Student: The target is a MobC family plasmid mobilization relaxosome protein from Gluconacetobacter tumulicola: MKKGERRTVVTHLRLNPSEMTRIKQAAGSRKVASFLRQAALDVRAGGPHLHDDLVGIRAELRAIGNNLNQIAKRVNQGGDADGIATVTADIGSISKVLNRALARVG

The starting binder is a nanobody: DVQLQASGGGSVQAGGSLRLSCVASQNIDDFIFMGWYRQVPGSQRERVALIGIYSINYAGSVEGRFTISRDNAKNSIYLQMNNLKPEDSAVYYCRALDYDGYWGQGTQVTVSS

Co-folded model of the target and the binder:
Amino acid sequence: MKKGERRTVVTHLRLNPSEMTRIKQAAGSRKVASFLRQAALDVRAGGPHLHDDLVGIRAELRAIGNNLNQIAKRVNQGGDADGIATVTADIGSISKVLNRALARVG
Amino acid sequence: DVQLQASGGGSVQAGGSLRLSCVASQNIDDFIFMGWYRQVPGSQRERVALIGIYSINYAGSVEGRFTISRDNAKNSIYLQMNNLKPEDSAVYYCRALDYDGYWGQGTQVTVSS
């Protein structure tokens, strides 16, 4: 907690028993109030899995780069550009996932 | 409304093997990734392995011991876990990512020393 930023505002949340059970399970050993505050503040930061999603996206982009290099070599040697449409579609799909991740970091 | 069904957990002695399975309710070709995460009580879920369209990646602690694979015909991914250690004990979760992220129910893995 930053120096000079005291928590002086109170709000109330009503939960049924099944909601409280699920929240306690998600919080683990953390206090429920601390978990809820952190979860709400983290929503725009992309949540706890953003780093691992970005690791996966990076790996896919590296593999795409290697495939494009192989296609370019084949074309430079007089061959065809087979595979380019598939790679283009996959870049589009990955771009949508990345744009969603960026929207979380607002 | 994607459903992911994980199975294959259990108890083994250190050095043993287990194979986890995760079956998706839709064609897994639609996902950018699928993968396995694990969670010890009191900690965040941590990545174990991801399998994408073009790539596979592992957490360093499991590389060389675990193998992730995919069977598109069965809409399934698998995690072969060899040379298991007590620190691999956790609840293992399947994840799939397209535009949204989805989680399966966990399956418990317990490794005795």

Where do they meet?

Tutor: Mostly on the target's helices. With each chain numbered sequentially, the binder's CDR2 sits around target E60, its CDR3 reaches target D53 and R100, and its framework covers target H49 and D52. Every structure here is computed, and each effect on binding is a call from a prediction, with nothing measured.

Student: True or false: relative to the start, N57->I + D98->G is predicted to favor binding.

Tutor: True, and this candidate becomes the incumbent. In CDR2, N57 only grazes target V55 and A59, whereas isoleucine packs against A59, plausibly a better match for that nonpolar patch. CDR3 position 98 hardly reaches target V97 either way. The two swaps arrive together, so neither can claim the gain.

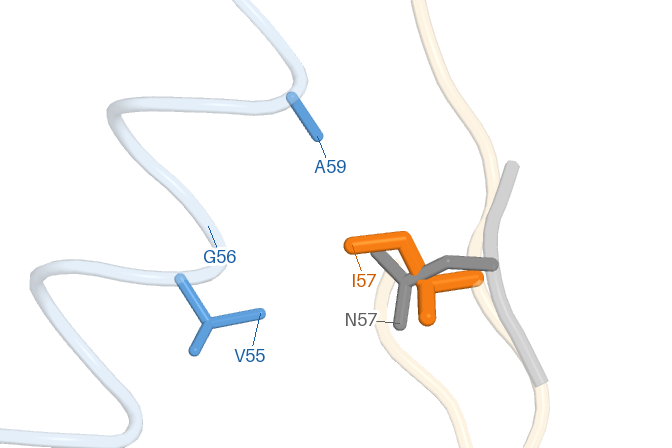
N57->I near target V55, G56 and A59, with the old side chain gray, the new one orange and target residues blue. Dashes in these pictures mark polar contacts in a single prediction; some don't hold up in repeat predictions, and the text doesn't count them.

Student: Characterise the predicted outcome of Y54->R + S55->R.

Tutor: Greatly impaired binding, with no reliable pose. In the incumbent, both CDR2 residues hydrogen-bond to target E60 through the backbone. Y54 also packs against the helices and bonds to target D90, while S55 rests on target A59 and adds a side-chain bond to E60. Arginine may be too long for the serine's place, but the pair doesn't isolate that.

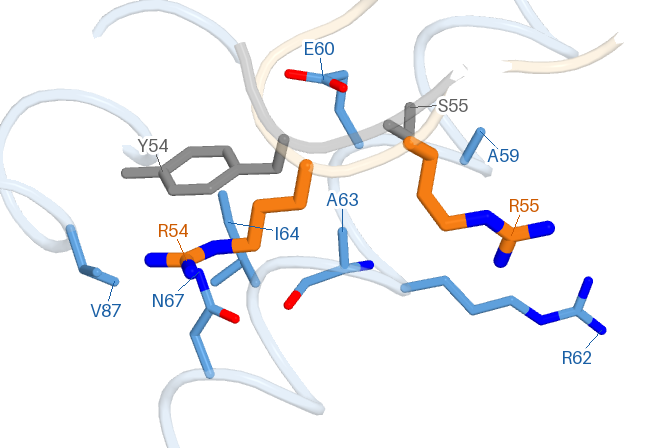
Y54->R + S55->R laid onto the earlier design's pose, near target A59, E60, A63 and I64.

Student: Rate L50->M + G52->R + I53->F + D100->G: helps, hurts or neutral?

Tutor: It is predicted to hurt badly, and no convincing complex forms. Binder L50 and G52 have only glancing contacts, I53 makes a backbone bond to target E60, and D100 a salt bridge with target R100. Glycine cannot keep that bridge, and the bulkier residues may crowd CDR2.

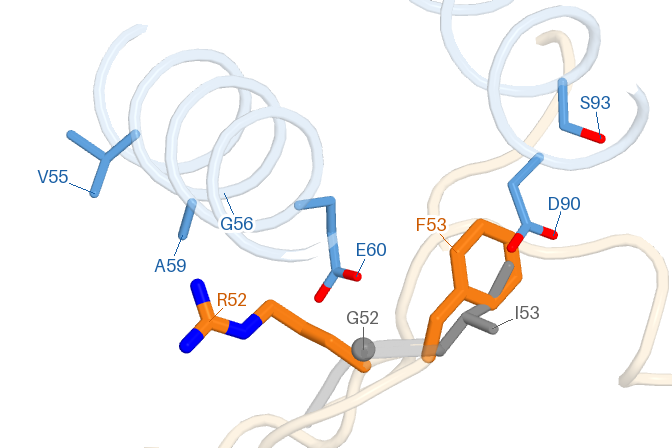
I53->F and G52->R near target G56, A59, E60 and D90.

Student: True or false: L50->S + G52->K + L97->R + G98->F would outperform the incumbent.

Tutor: False, it is expected to underperform by far, again without a dependable pose. Of the four, only L97 packs firmly in the incumbent, against target D53 and V97. Replacing two glycines with large residues could restrict the loops, though that is inference.

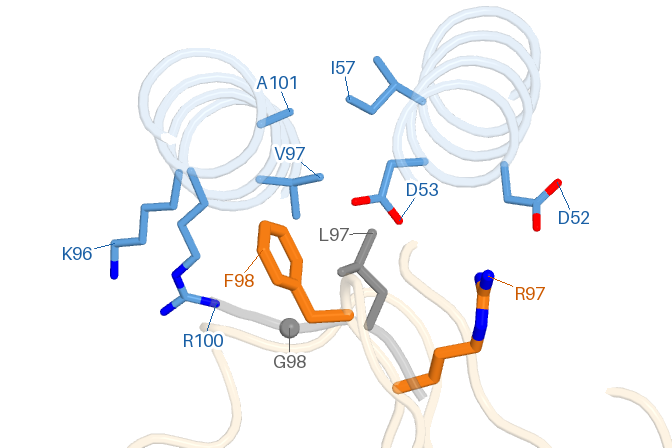
L97->R and G98->F near target D53, V97 and R100.

Student: Is the I32->L + G52->P version a better binder than the incumbent?

Tutor: No, it is predicted to be much poorer, and its placement is uncertain. I32 in CDR1 normally lies against target I94 and V97, and leucine changes its shape. Proline would stiffen the backbone beside target E60. Binder G52 may be worth keeping, though it never changes alone.

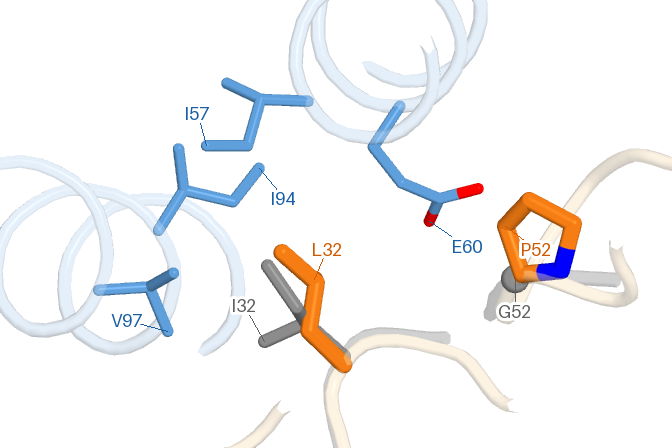
I32->L + G52->P near target I57, E60, I94 and V97.

Student: True or false: Y54->S + I57->Q would favor binding.

Tutor: False; it is predicted to disfavor binding strongly, with no trustworthy pose. Serine is probably too short to cover target A63 and I64 or reach target D90 as tyrosine does. Glutamine meanwhile puts a polar group where isoleucine meets target A59.

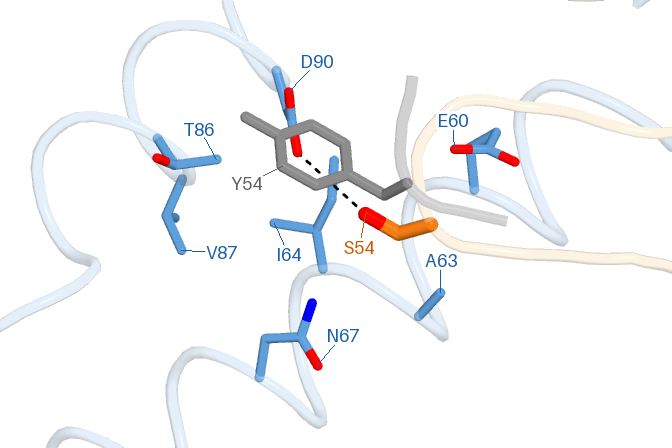
Y54->S near target E60, A63, I64 and D90.

Student: Characterise the predicted outcome of I53->K + L97->K.

Tutor: Improved binding, so this is the new incumbent. K53 keeps the backbone bond to target E60 and gains packing and a salt bridge with target D90, a plausible benefit. K97 still lies on target D53, but loses leucine's contact with target V97 and approaches the like-charged target R104. Binder Q44 also leaves target P48. Only the net effect is clear.

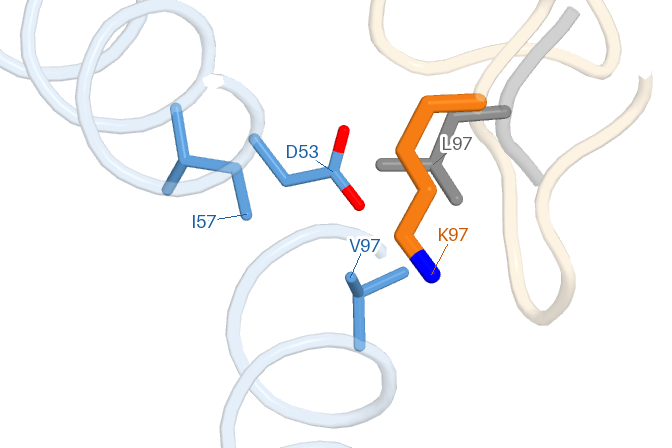
L97->K near target D53, I57 and V97.

Student: Rate K53->L + Y54->F + G98->D + Y99->E: helps, hurts or neutral?

Tutor: It hurts heavily in the prediction, which finds no settled pose. Leucine and phenylalanine lack the groups that bond to target D90. Glutamate replaces the ring lying along target R100, and aspartate returns beside target V97. Any of these could contribute.

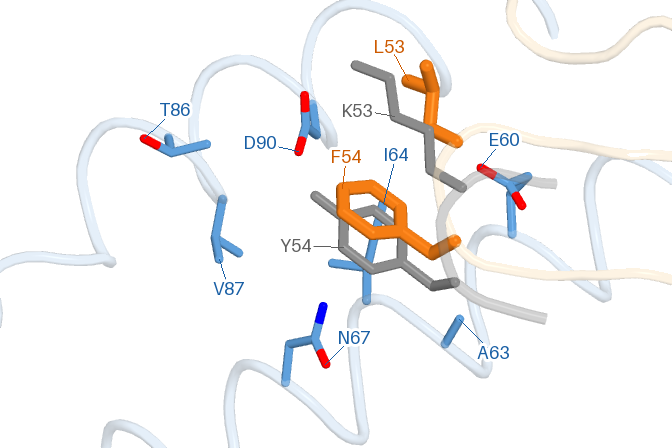
Y54->F and K53->L near target E60, I64 and D90.

Student: True or false: Y54->F + R95->E would outperform the incumbent.

Tutor: False, it is predicted to underperform. F54 keeps the backbone bond to target E60 and packs well, but has no hydroxyl for target D90. In CDR3, R95's salt bridge with target D53 gives way to neighboring negative charges. Both changes suggest that these target aspartates want complementary partners.

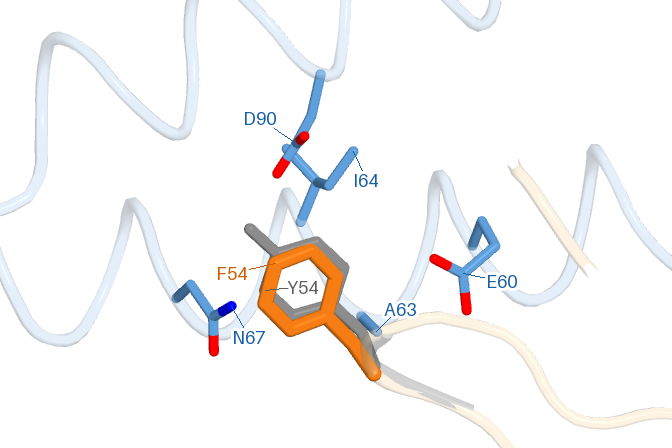
Y54->F near target E60, A63, I64 and D90, with the old binder laid onto the new pose.

Student: Is the I32->Y + G98->D version a better binder than the incumbent?

Tutor: No, it is modelled as far poorer. Tyrosine still touches target S93 and V97 but loses isoleucine's contacts with target E60 and I94. Position 98 still just brushes target V97, yet neighboring binder Y99 loses its backbone bond to target R100. The ring may fit poorly, CDR3 may shift, or both.

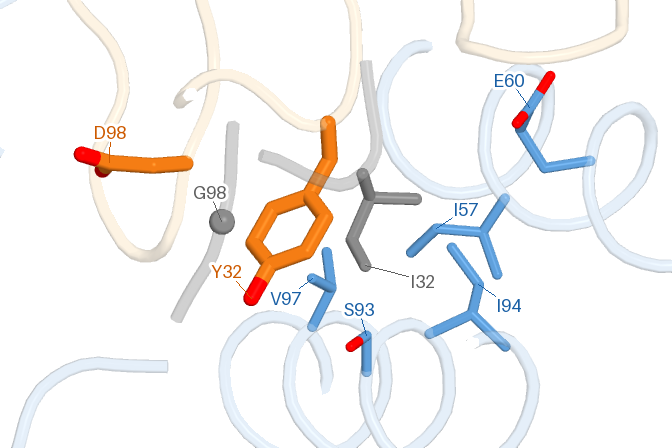
I32->Y + G98->D near target E60, S93, I94 and V97.

Student: True or false: G98->I + D100->Q would favor binding.

Tutor: False; it is expected to disfavor binding by a wide margin. D100 bridges to target R100 and R104, while neutral glutamine holds no lasting contact. Isoleucine gains nothing against target V97, and its branched side chain might constrain the loop. Lost charge pairing may be only part of the explanation.

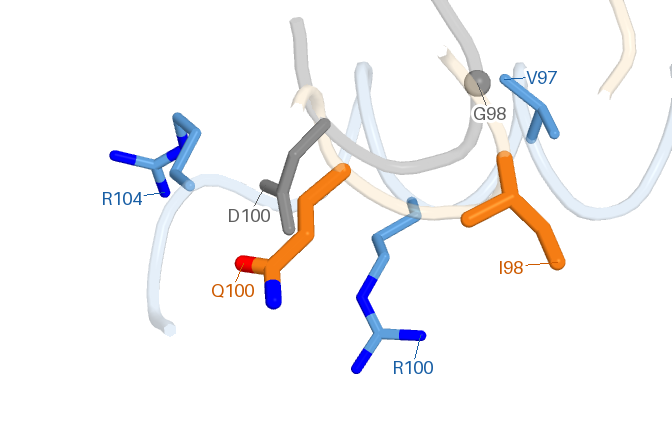
G98->I + D100->Q near target V97, R100 and R104.

Student: Characterise the predicted outcome of Y54->K + D100->P.

Tutor: Severely impaired binding, with no credible pose. Lysine could in principle pair with target D90, but gives up the ring against target E60 and I64. Proline removes the charge facing target R100 and R104 and restricts CDR3. Their effects can't be separated.

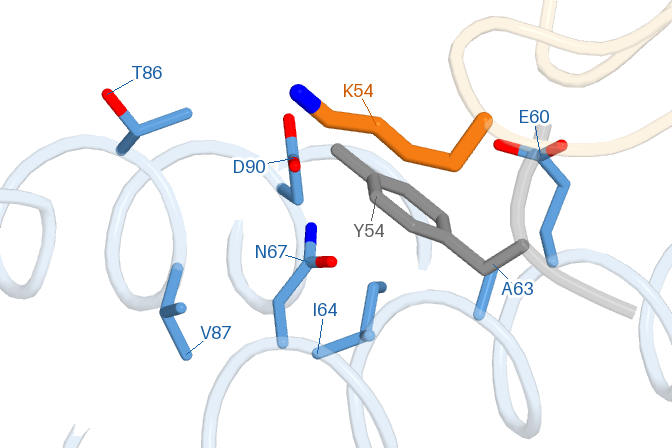
Y54->K near target E60, I64 and D90.

Student: Rate K53->N + I57->N: helps, hurts or neutral?

Tutor: It is predicted to hurt. N53 retains the backbone bond to target E60 but loses the salt bridge with target D90. N57 only skims target V55, where isoleucine packs on both V55 and A59. That fits the idea that charge at binder position 53, nonpolar packing at 57, or both are useful.

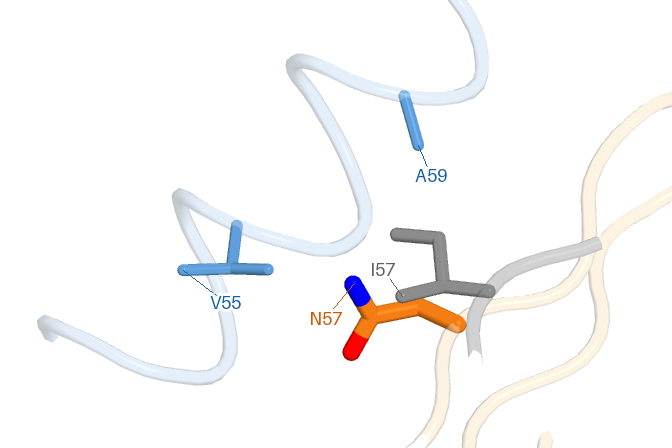
I57->N near target V55 and A59.

Student: True or false: F33->L + Y54->R + Y99->I + G101->F would outperform the incumbent.

Tutor: True, it is predicted to outperform it and takes its place. R54 keeps the backbone bond to target E60, packs on target A63 and I64, and forms a salt bridge with target D90. L33 covers target D53 and G56 as phenylalanine does. I99 lies against target K96 and R100, without tyrosine's backbone bond. F101 adds packing on target P48 and a backbone bond to target R30.

Elsewhere, binder I32 trades target I94 for target I57, binder Y37 bonds to target D52, and binder R45 meets target A45. No single swap earns the credit, but Y54->R is evidently tolerated here, which casts more suspicion on its earlier partner, S55->R.

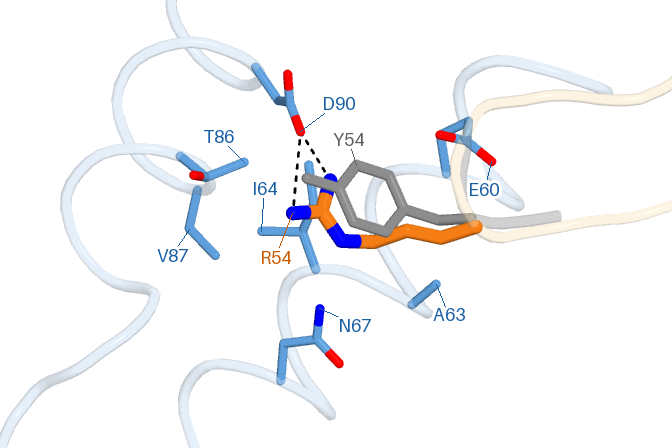
Y54->R near target E60, A63, I64 and D90, with the old binder laid onto the new pose.

Student: Is the L50->G + D100->N version a better binder than the incumbent?

Tutor: No, they are predicted to be on par, so the incumbent stays. Position 50 loses only faint contacts with target D52 and G56. N100 replaces aspartate's bond to target S29 and salt bridge to target R100 with a hydrogen bond to R100. Binder R47 gains a bond to target D52's backbone, perhaps compensating.

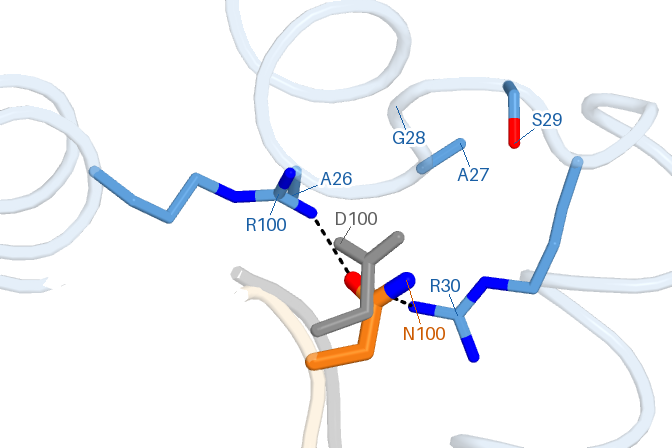
D100->N near target S29, R30 and R100.

Student: True or false: I57->L + D100->Q would favor binding.

Tutor: False; predicted binding is essentially unaffected. Leucine covers target V55 and A59 just as isoleucine does. Glutamine scarcely reaches target R100, so that salt bridge seems dispensable in this incumbent. The earlier drop with D100->Q may therefore reflect G98->I or the different background.

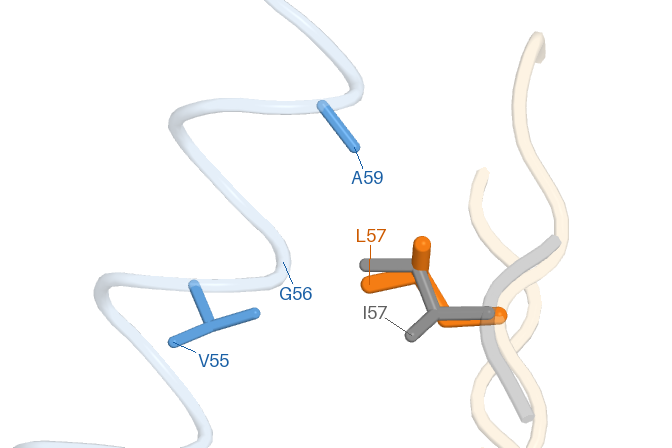
I57->L near target V55, G56 and A59.

Student: Characterise the predicted outcome of G98->N + D100->E.

Tutor: Roughly unchanged binding. N98 remains at the fringe of target V97, so glycine is not strictly required. E100 bridges to target R100 and R104 but gives up the bond to target S29. Binder W103 gains a bond to target A45's backbone as binder R45 loses contact there. These trades appear to cancel.

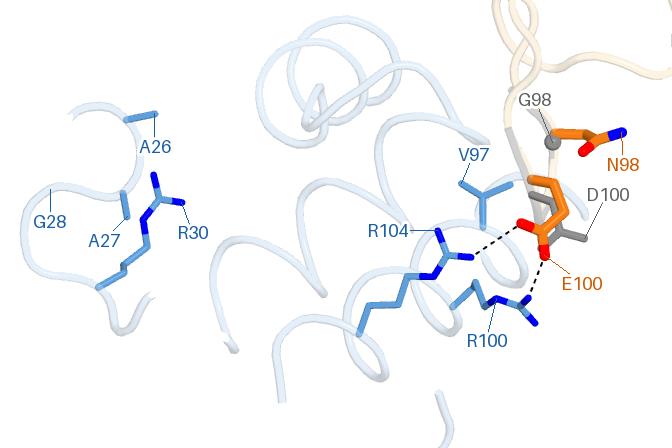
G98->N + D100->E near target V97, R100 and R104.

Student: Which design comes out best overall?

Tutor: The incumbent carrying F33->L + I53->K + Y54->R + N57->I + L97->K + D98->G + Y99->I + G101->F. It is predicted to bind far better than the start, with moderate confidence in the interface.

Its sequence is: DVQLQASGGGSVQAGGSLRLSCVASQNIDDFILMGWYRQVPGSQRERVALIGKRSIIYAGSVEGRFTISRDNAKNSIYLQMNNLKPEDSAVYYCRAKGIDFYWGQGTQVTVSS

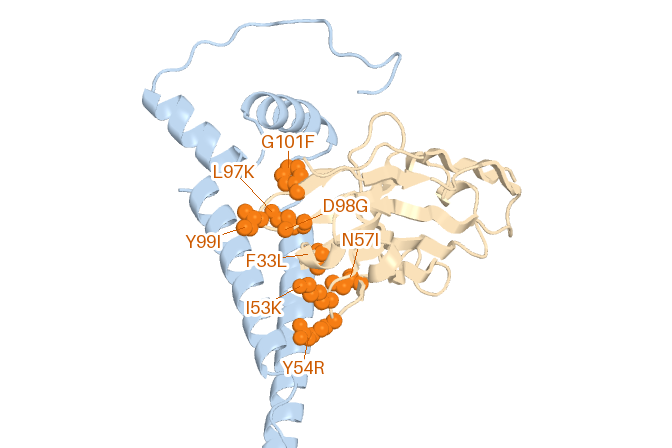
The whole final complex, with the target pale blue, the binder pale orange and side chains that differ from the start as orange spheres.

Student: What does this target want from a binder?

Tutor: The predictions favor positive or hydrogen-bonding partners for its acidic residues. Binder K53 and R54 pair with target D90, R95 with target D53, and R47 and Y37 with target D52. The backbone of binder positions 53 to 55, plus S55's hydroxyl, holds target E60.

Around these they favor nonpolar packing: isoleucine or leucine at binder position 57 over target V55 and A59, aliphatic residues at 32, 33 and 99, and F101 against target P48. In the best design, position 100 accepts several acidic or amide side chains.

They discourage an acid facing target D53, losing the partners of target D90, and polar residues at binder position 57. Replacing binder G52, enlarging S55, or placing aspartate or a bulky hydrophobe at 98 also looks risky, though all these cautions come from combined swaps.